# Reading a nanobody interface with Immunity protein 51

The starting design is a nanobody that rests against the strands and neighbouring acidic loops of bacterial Immunity protein 51.

Target: MSKQNFEETIKPFFWIDHEDSASVCLNVGEYKTEIFETRAEEGFEGNGYDWASLAKVFLEEKQPNLAEIINFDPEGSMYCVYSSDKEALKEFSLKFKEACENEVLINDLFSRAELD

Starting design: EVQLLESGGGEVQPGGSLRLSCAASGFTVSSYRMSWYRQAPGKQREWVSVIMKSGGQFYAESVKGRFTISRDNAKNTLYLQMSSLRAEDTAVYYCAREEIVGGEQIAHSWGQGTLVTVKP

Modelled complex:
């Protein structure tokens, strides 16, 4: 998949290329906010930390071979992951975006997310 | 008010070492990606190194293995340990707080810079 094609596919997540690493980030508050509403009374707000908690469940359950490669770097307003292995980061991000578009799967994964 | 204050620059012989410091106020350094940049006379400012919020460290190829970025969260200070210095490392060094805006990582807050001169 070409770089342009990859970046279009993962929108609204976006790719940031560094010389030695890359990041995939999301400005929170618009995309798939309904996921986090299902556990709002527990304290989930859909902030960047909540997104990271969801993505960690996905990583551990669906792509455990990437667990030592994918690193989380969230802020309150932004979900962010990074890696020096850019191809692994692309694979993770494509699969996570796909999971987010699968309502049944993503809600099931979110049911196991820990409040951080 | 966000402020960044670099120090530790000076003159050094080739092969020498210096440690640069960047004292931050108005924010917590560990809550942001923090970077060093440098600008040699007549050149564009170039990225040197970054430390991620989670502690991951990355370097420009030209300094890899010679420079080490670190931070001291208790002192709210960023560091750049430079060793095996070369004439081409001569530049004004800036620390920066990175922000992600419009799909790009951009150094939005800068220090005043500290001059490193490596004698030929």
């Amino acid at each position: 998949m070409s770089k342009q094609n990859f970046e279009e596919t993962i929108k609204p997540f976006f790719w940031i290329d560094h010389e030695d690493s890359a990041s995939v980030c999301l400005n929170v508050g618009e995309y798939k906010t309904e996921i986090f509403e299902t556990r709002a009374e527990e304290g989930f707000e859909g902030n960047g930390y909540d997104w990271a908690s969801l993505a960690k469940v996905f990583l551990e359950e669906k792509q455990p071979n990437l667990a030592e490669i994918i690193n989380f770097d969230p802020e309150g307003s932004m979900y962010c992951v990074y890696s020096s292995d850019k191809e692994a980061l692309k694979e993770f991000s494509l699969k996570f975006k796909e999971a987010c578009e699968n309502e049944v799967l993503i809600n099931d994964l979110f049911s196991r997310a820990e409040l951080d | 008010e966000v402020q960044l204050l670099e120090s530790g620059g000076g003159e050094v012989q080739p092969g020498g070492s210096l440690r640069l410091s960047c004292a931050a106020s108005g924010f917590t350094v560990s809550s942001y990606r923090m970077s060093w940049y440098r600008q040699a006379p007549g050149k564009q400012r170039e990225w040197v190194s970054v430390i991620m919020k989670s502690g991951g460290q990355f370097y420009a190829e030209s300094v890899k293995g010679r420079f080490t970025i670190s931070r001291d969260n208790a002192k709210n200070t960023l560091y750049l340990q430079m060793s095996s210095l070369r004439a081409e490392d001569t530049a004004v060094y800036y620390c920066a707080r990175e922000e992600i805006v419009g799909g790009e990582q951009i150094a939005h807050s800068w220090g005043q810079g500290t001059l490193v001169t490596v004698k030929p």

All structures and outcomes here come from computation, and none from experiment. Numbering runs sequentially along each chain, not by an antibody scheme.

In the binder, R33 of CDR1 reaches target D73, while CDR2 spans target D20, D73, E75 and Y82. CDR3 lays I100 on a hydrophobic patch and Q105 on target H18. Framework W47 and K64 meet target E19 and D20, respectively. Each step edits the parent, the best binder design so far.

## 1. F58->Q

Problem: What happens when F58->Q puts an amide in CDR2?

Solution: The variant scores far below the parent. F58 packs against target D20, S21, Y82 and S84, whereas the glutamine variant cannot be placed reliably. The site probably prefers a nonpolar side chain.

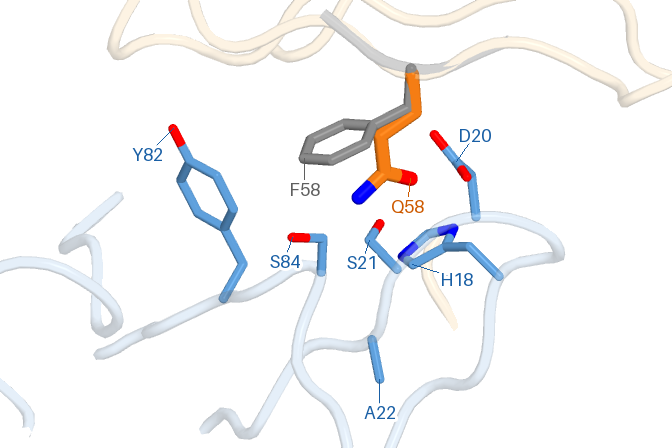
F58->Q is overlaid on the parent's pose near target D20, S21, Y82 and S84, with the old side chain gray, the new orange and target residues blue. Only one of the repeated predictions is pictured each time, with dashes for its possible hydrogen bonds; some don't hold up in repeat predictions, and the text doesn't count them.

## 2. F58->L

Problem: How does the aliphatic alternative, F58->L, fare?

Solution: It is predicted to be harmful. Leucine stays hydrophobic, but the binding geometry becomes uncertain. This parent may depend on the ring's broad contact with the target.

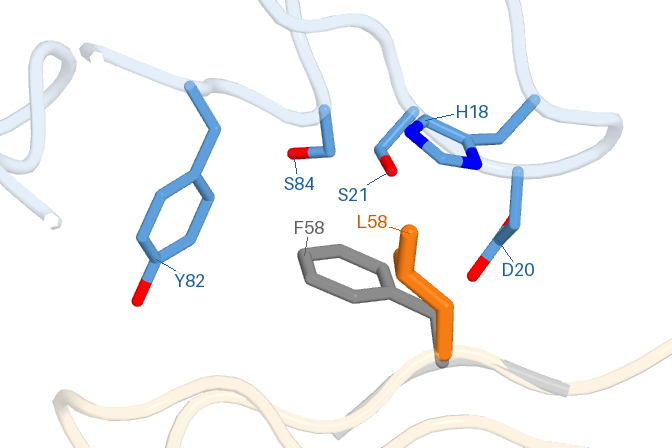
F58->L is overlaid on the parent's pose beside target D20, S21, Y82 and S84.

## 3. F58->Y

Problem: What if F58->Y adds a hydroxyl to the ring?

Solution: This is expected to hurt badly, and no dependable pose emerges. Aromaticity is evidently insufficient; the hydroxyl may crowd target S21 or S84, or be buried without a partner.

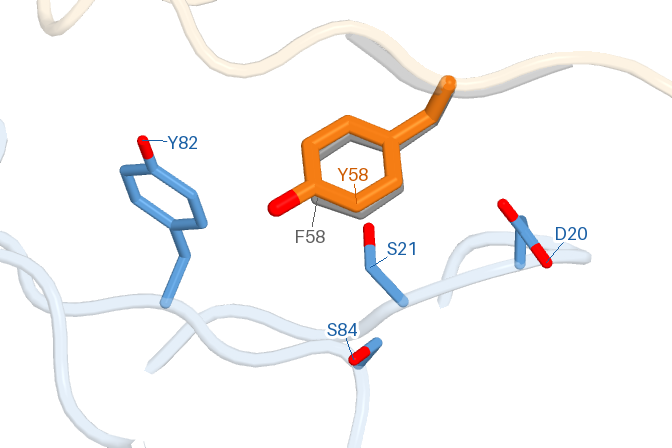
F58->Y appears on the parent's pose with target D20, S21, Y82 and S84.

## 4. R33->I

Problem: In CDR1, what does R33->I do?

Solution: It is predicted to destabilize the complex greatly. R33 hydrogen-bonds to target S23 and forms a salt bridge with target D73. Isoleucine's side chain can do neither, which may explain why its placement is unresolved.

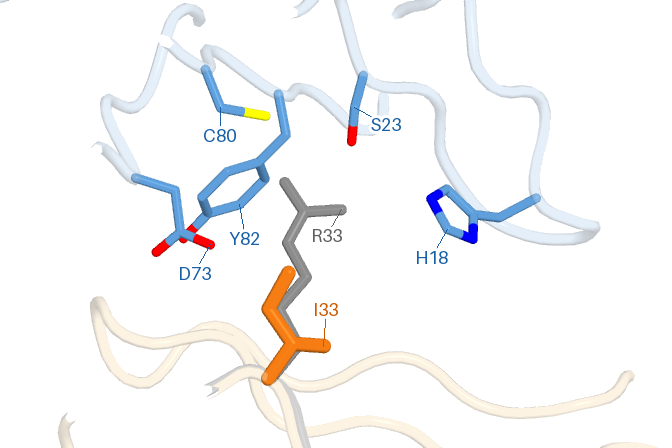
R33->I is laid onto the parent's pose near target S23 and D73.

## 5. R33->N

Problem: How does a polar replacement, R33->N, compare?

Solution: It is far inferior to the parent by the score, with no trustworthy pose. Asparagine can hydrogen-bond, but it is neutral and probably too short to span target S23 and D73.

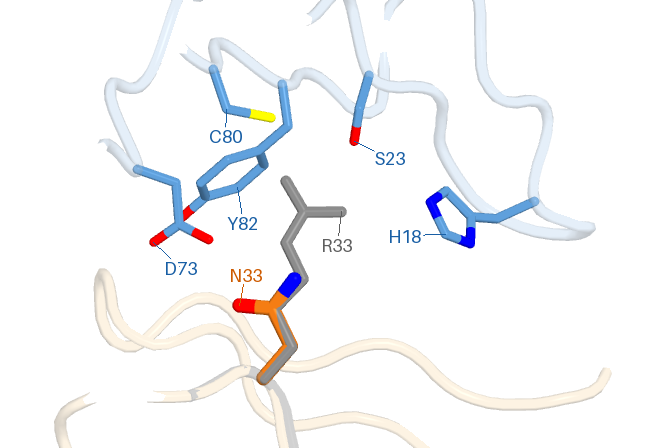
R33->N is laid onto the parent's pose near target S23 and D73.

## 6. K53->H

Problem: What follows from K53->H in CDR2?

Solution: The edit is predicted to be very harmful. K53 hydrogen-bonds with target D73, lies against it and E75, and pairs with E75's charge. Histidine leaves the docking uncertain, plausibly because a shorter, mostly neutral side chain suits this acidic loop poorly.

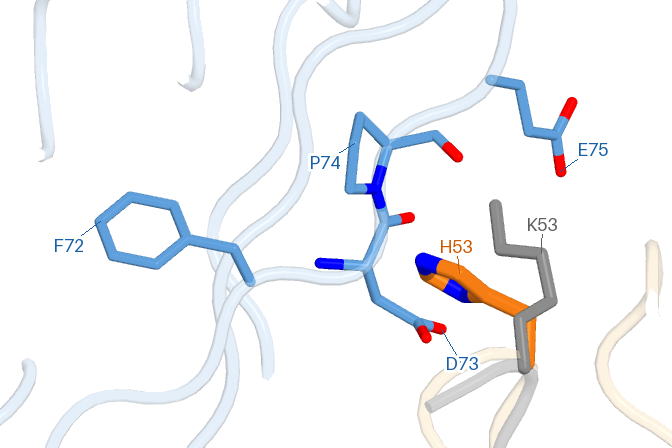
K53->H is superimposed on the parent's pose by target F72, D73, P74 and E75.

## 7. Y59->D

Problem: Does Y59->D, also in CDR2, help or hurt?

Solution: It is expected to hurt considerably. Y59 only grazes target D20, so lost contact explains little, and the variant has no reliable pose. Repulsion between the aspartates is one possibility.

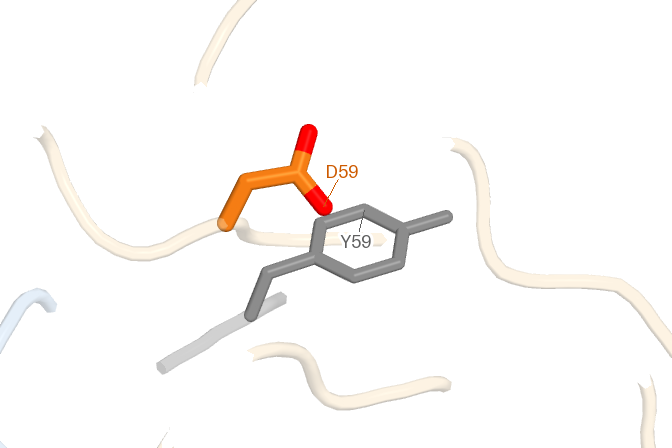
Y59->D is shown with no target residue near enough to draw.

## 8. R33->S

Problem: What about a small hydroxyl side chain in CDR1, R33->S?

Solution: The result scores far below the parent. Arginine's links to target S23 and D73 give way to an unsettled complex. Together with isoleucine and asparagine, serine suggests that this position needs reach and positive charge.

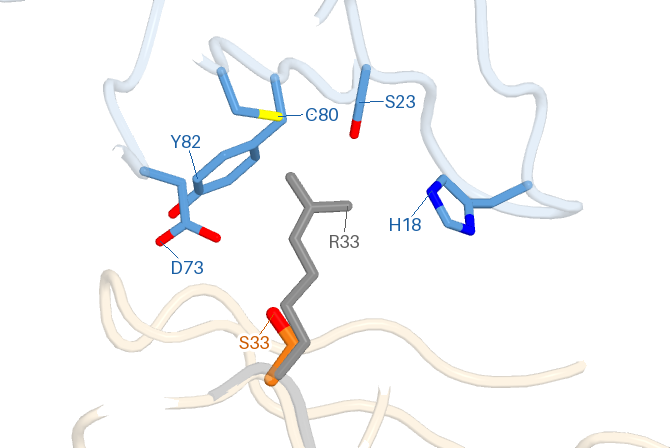
R33->S is overlaid on the parent's pose near target S23 and D73.

## 9. M52->K

Problem: How does CDR2 respond to the added charge of M52->K?

Solution: The variant is inferior by the score. M52 rests on target Y82, while lysine yields no credible arrangement. Burying a charge against that ring is probably costly. The starting design remains the parent.

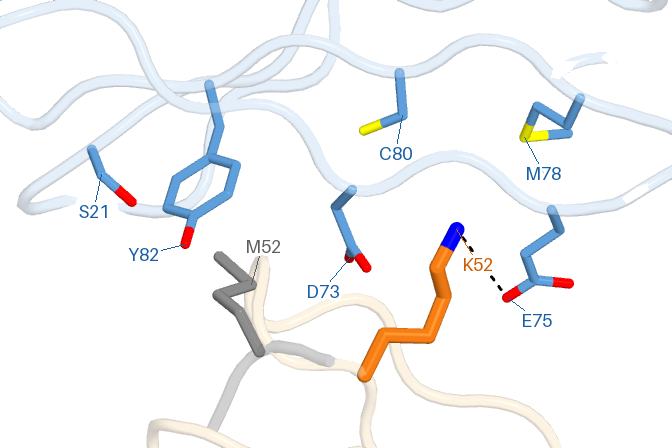
M52->K is shown among target D73, E75, M78 and Y82.

## 10. I100->W

Problem: What does extra bulk in CDR3, I100->W, bring?

Solution: It is predicted to destabilize the complex severely. I100 fits against target F14, I16 and M78, but the tryptophan variant finds no clear position. Its rings may be too large for this patch.

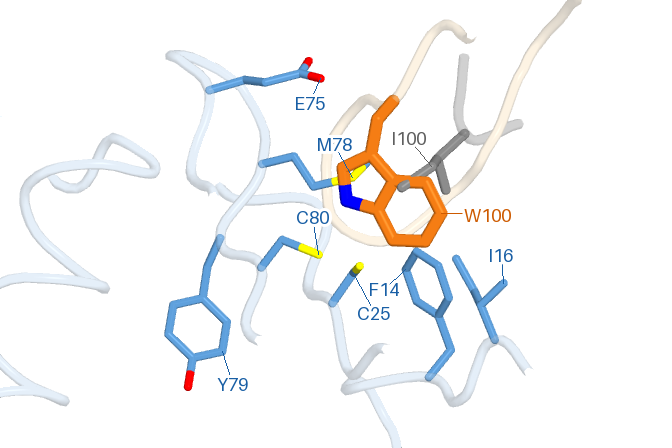
I100->W appears on the parent's pose with target F14, I16 and M78.

## 11. G103->E

Problem: What happens when G103->E adds a side chain to CDR3?

Solution: The edit is predicted to be helpful and is carried forward. Glycine only brushes target F14, W15 and I16; glutamate packs against F14. Elsewhere, the backbone of binder Y59 gains a hydrogen bond to target D20. Glutamate's methylenes plausibly supply packing while its charge stays in water.

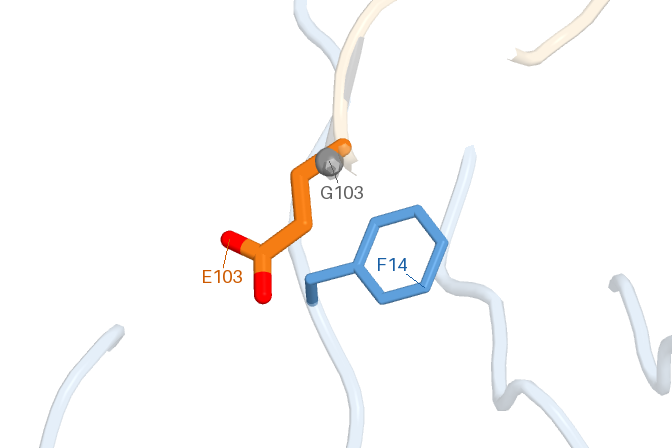
G103->E is shown beside target F14.

## 12. E103->I

Problem: How does the hydrophobic E103->I fare at that position?

Solution: It scores far below the new parent. Glutamate's contact with target F14 is replaced by an uncertain pose. Isoleucine branches close to the backbone and may strain a loop shape that glycine and glutamate allow.

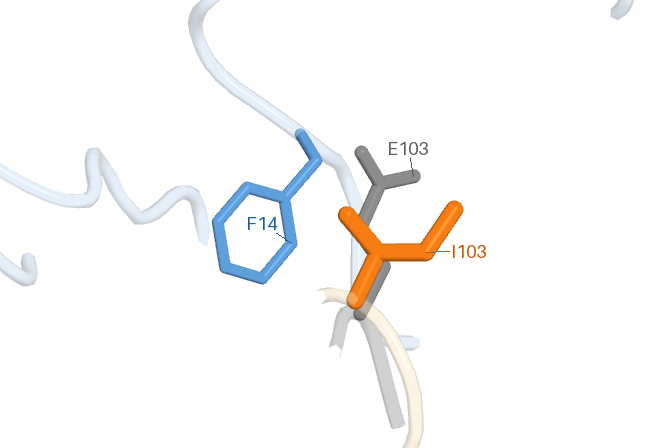
E103->I is shown beside target F14.

## 13. M52->F

Problem: What does an aromatic ring, M52->F, do in CDR2?

Solution: It is predicted to stabilize the complex, and the variant becomes the parent. Phenylalanine keeps methionine's contact with target Y82 and adds packing against target D73. Considered alongside lysine, this suggests a site that rewards broad nonpolar surface.

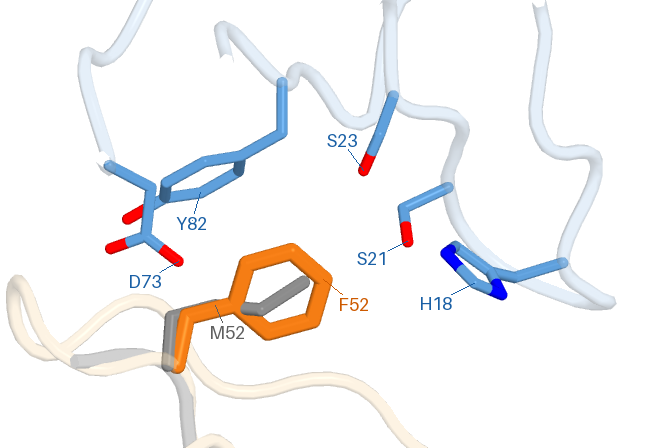
M52->F is shown with target S23, D73 and Y82.

## 14. Y59->E

Problem: What is the effect of Y59->E in CDR2?

Solution: The edit is expected to hurt and is dropped. The backbone hydrogen bond to target D20 fades to a marginal contact, and binder E61 loses its backbone bond to target E19. Binder K53 gains a salt bridge to target D73, and binder G102 a backbone bond to target N27, apparently without compensating. As with aspartate, the acidic loop may repel the new charge.

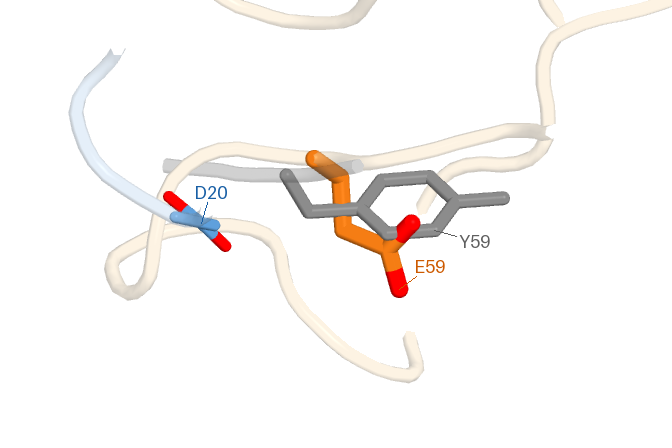
Y59->E is shown near target D20.

## 15. F58->L

Problem: How does F58->L fare in the present parent?

Solution: It is far superior by the score and is kept. Leucine retains target Y82 but gives up D20, S21 and S84. Binder Y37 now hydrogen-bonds to target H18, binder W47 meets target D20, and binder K53 forms a salt bridge with target D73. Hydrogen bonds disappear from binder S54 and G56 to target Y82, and from binder Y59 to target D20.

The same edit scores below its parent in step 2, before E103 and F52 are present. Perhaps F52's packing on target Y82 lets a smaller residue 58 resettle the framework, but no variant separates the roles of those two edits.

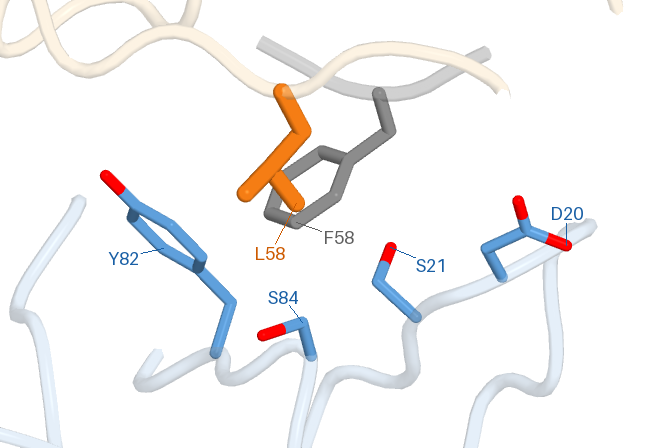
F58->L is shown with target D20, S21, Y82 and S84.

## 16. G56->A

Problem: What does an added methyl group, G56->A, do in CDR2?

Solution: It is predicted to be very harmful, so the parent stands. G56 scarcely contacts target Y82, and the alanine variant lacks a dependable pose. Contacts do not explain this; the turn may need glycine's backbone freedom.

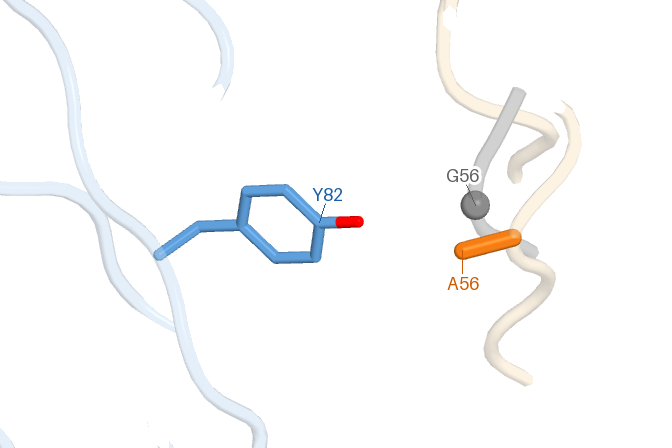
G56->A is shown near target Y82.

## What the target asks of a binder

The best design carries M52->F + F58->L + G103->E. It scores far above the start, and its interface is predicted with confidence.

Final design: EVQLLESGGGEVQPGGSLRLSCAASGFTVSSYRMSWYRQAPGKQREWVSVIFKSGGQLYAESVKGRFTISRDNAKNTLYLQMSSLRAEDTAVYYCAREEIVGEEQIAHSWGQGTLVTVKP

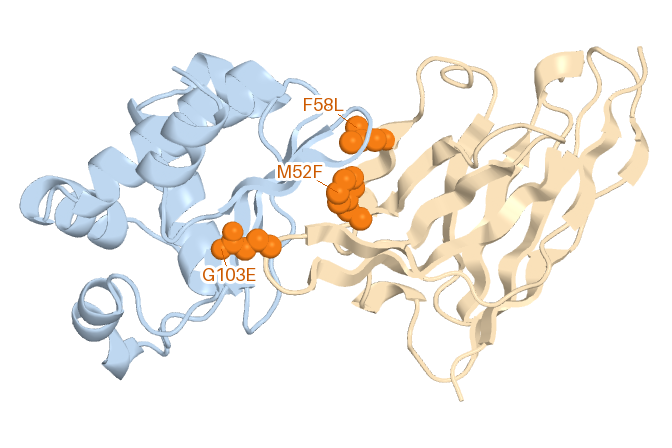
The final complex shows the target in pale blue and the binder in pale orange, with side chains that differ from the start as orange spheres.

The predictions favor long, positive side chains facing target D73: binder R33, which also bonds to target S23, and binder K53, supported by hydrogen bonds from its neighbour S54. They favor nonpolar packing on target Y82 from binder F52 and L58, with leucine preferred only in the background containing F52 and E103.

In CDR3, I100 covers target F14, I16 and M78, and E103 adds contact with F14. Binder Y37, W47 and Q105 gather around target H18.

The predictions disfavor shorter, neutral replacements at binder positions 33 and 53, lysine at 52, polar groups at 58 and acids at 59. Shape appears to matter too: they favor keeping glycine at 56 and avoiding tryptophan at 100 and isoleucine at 103.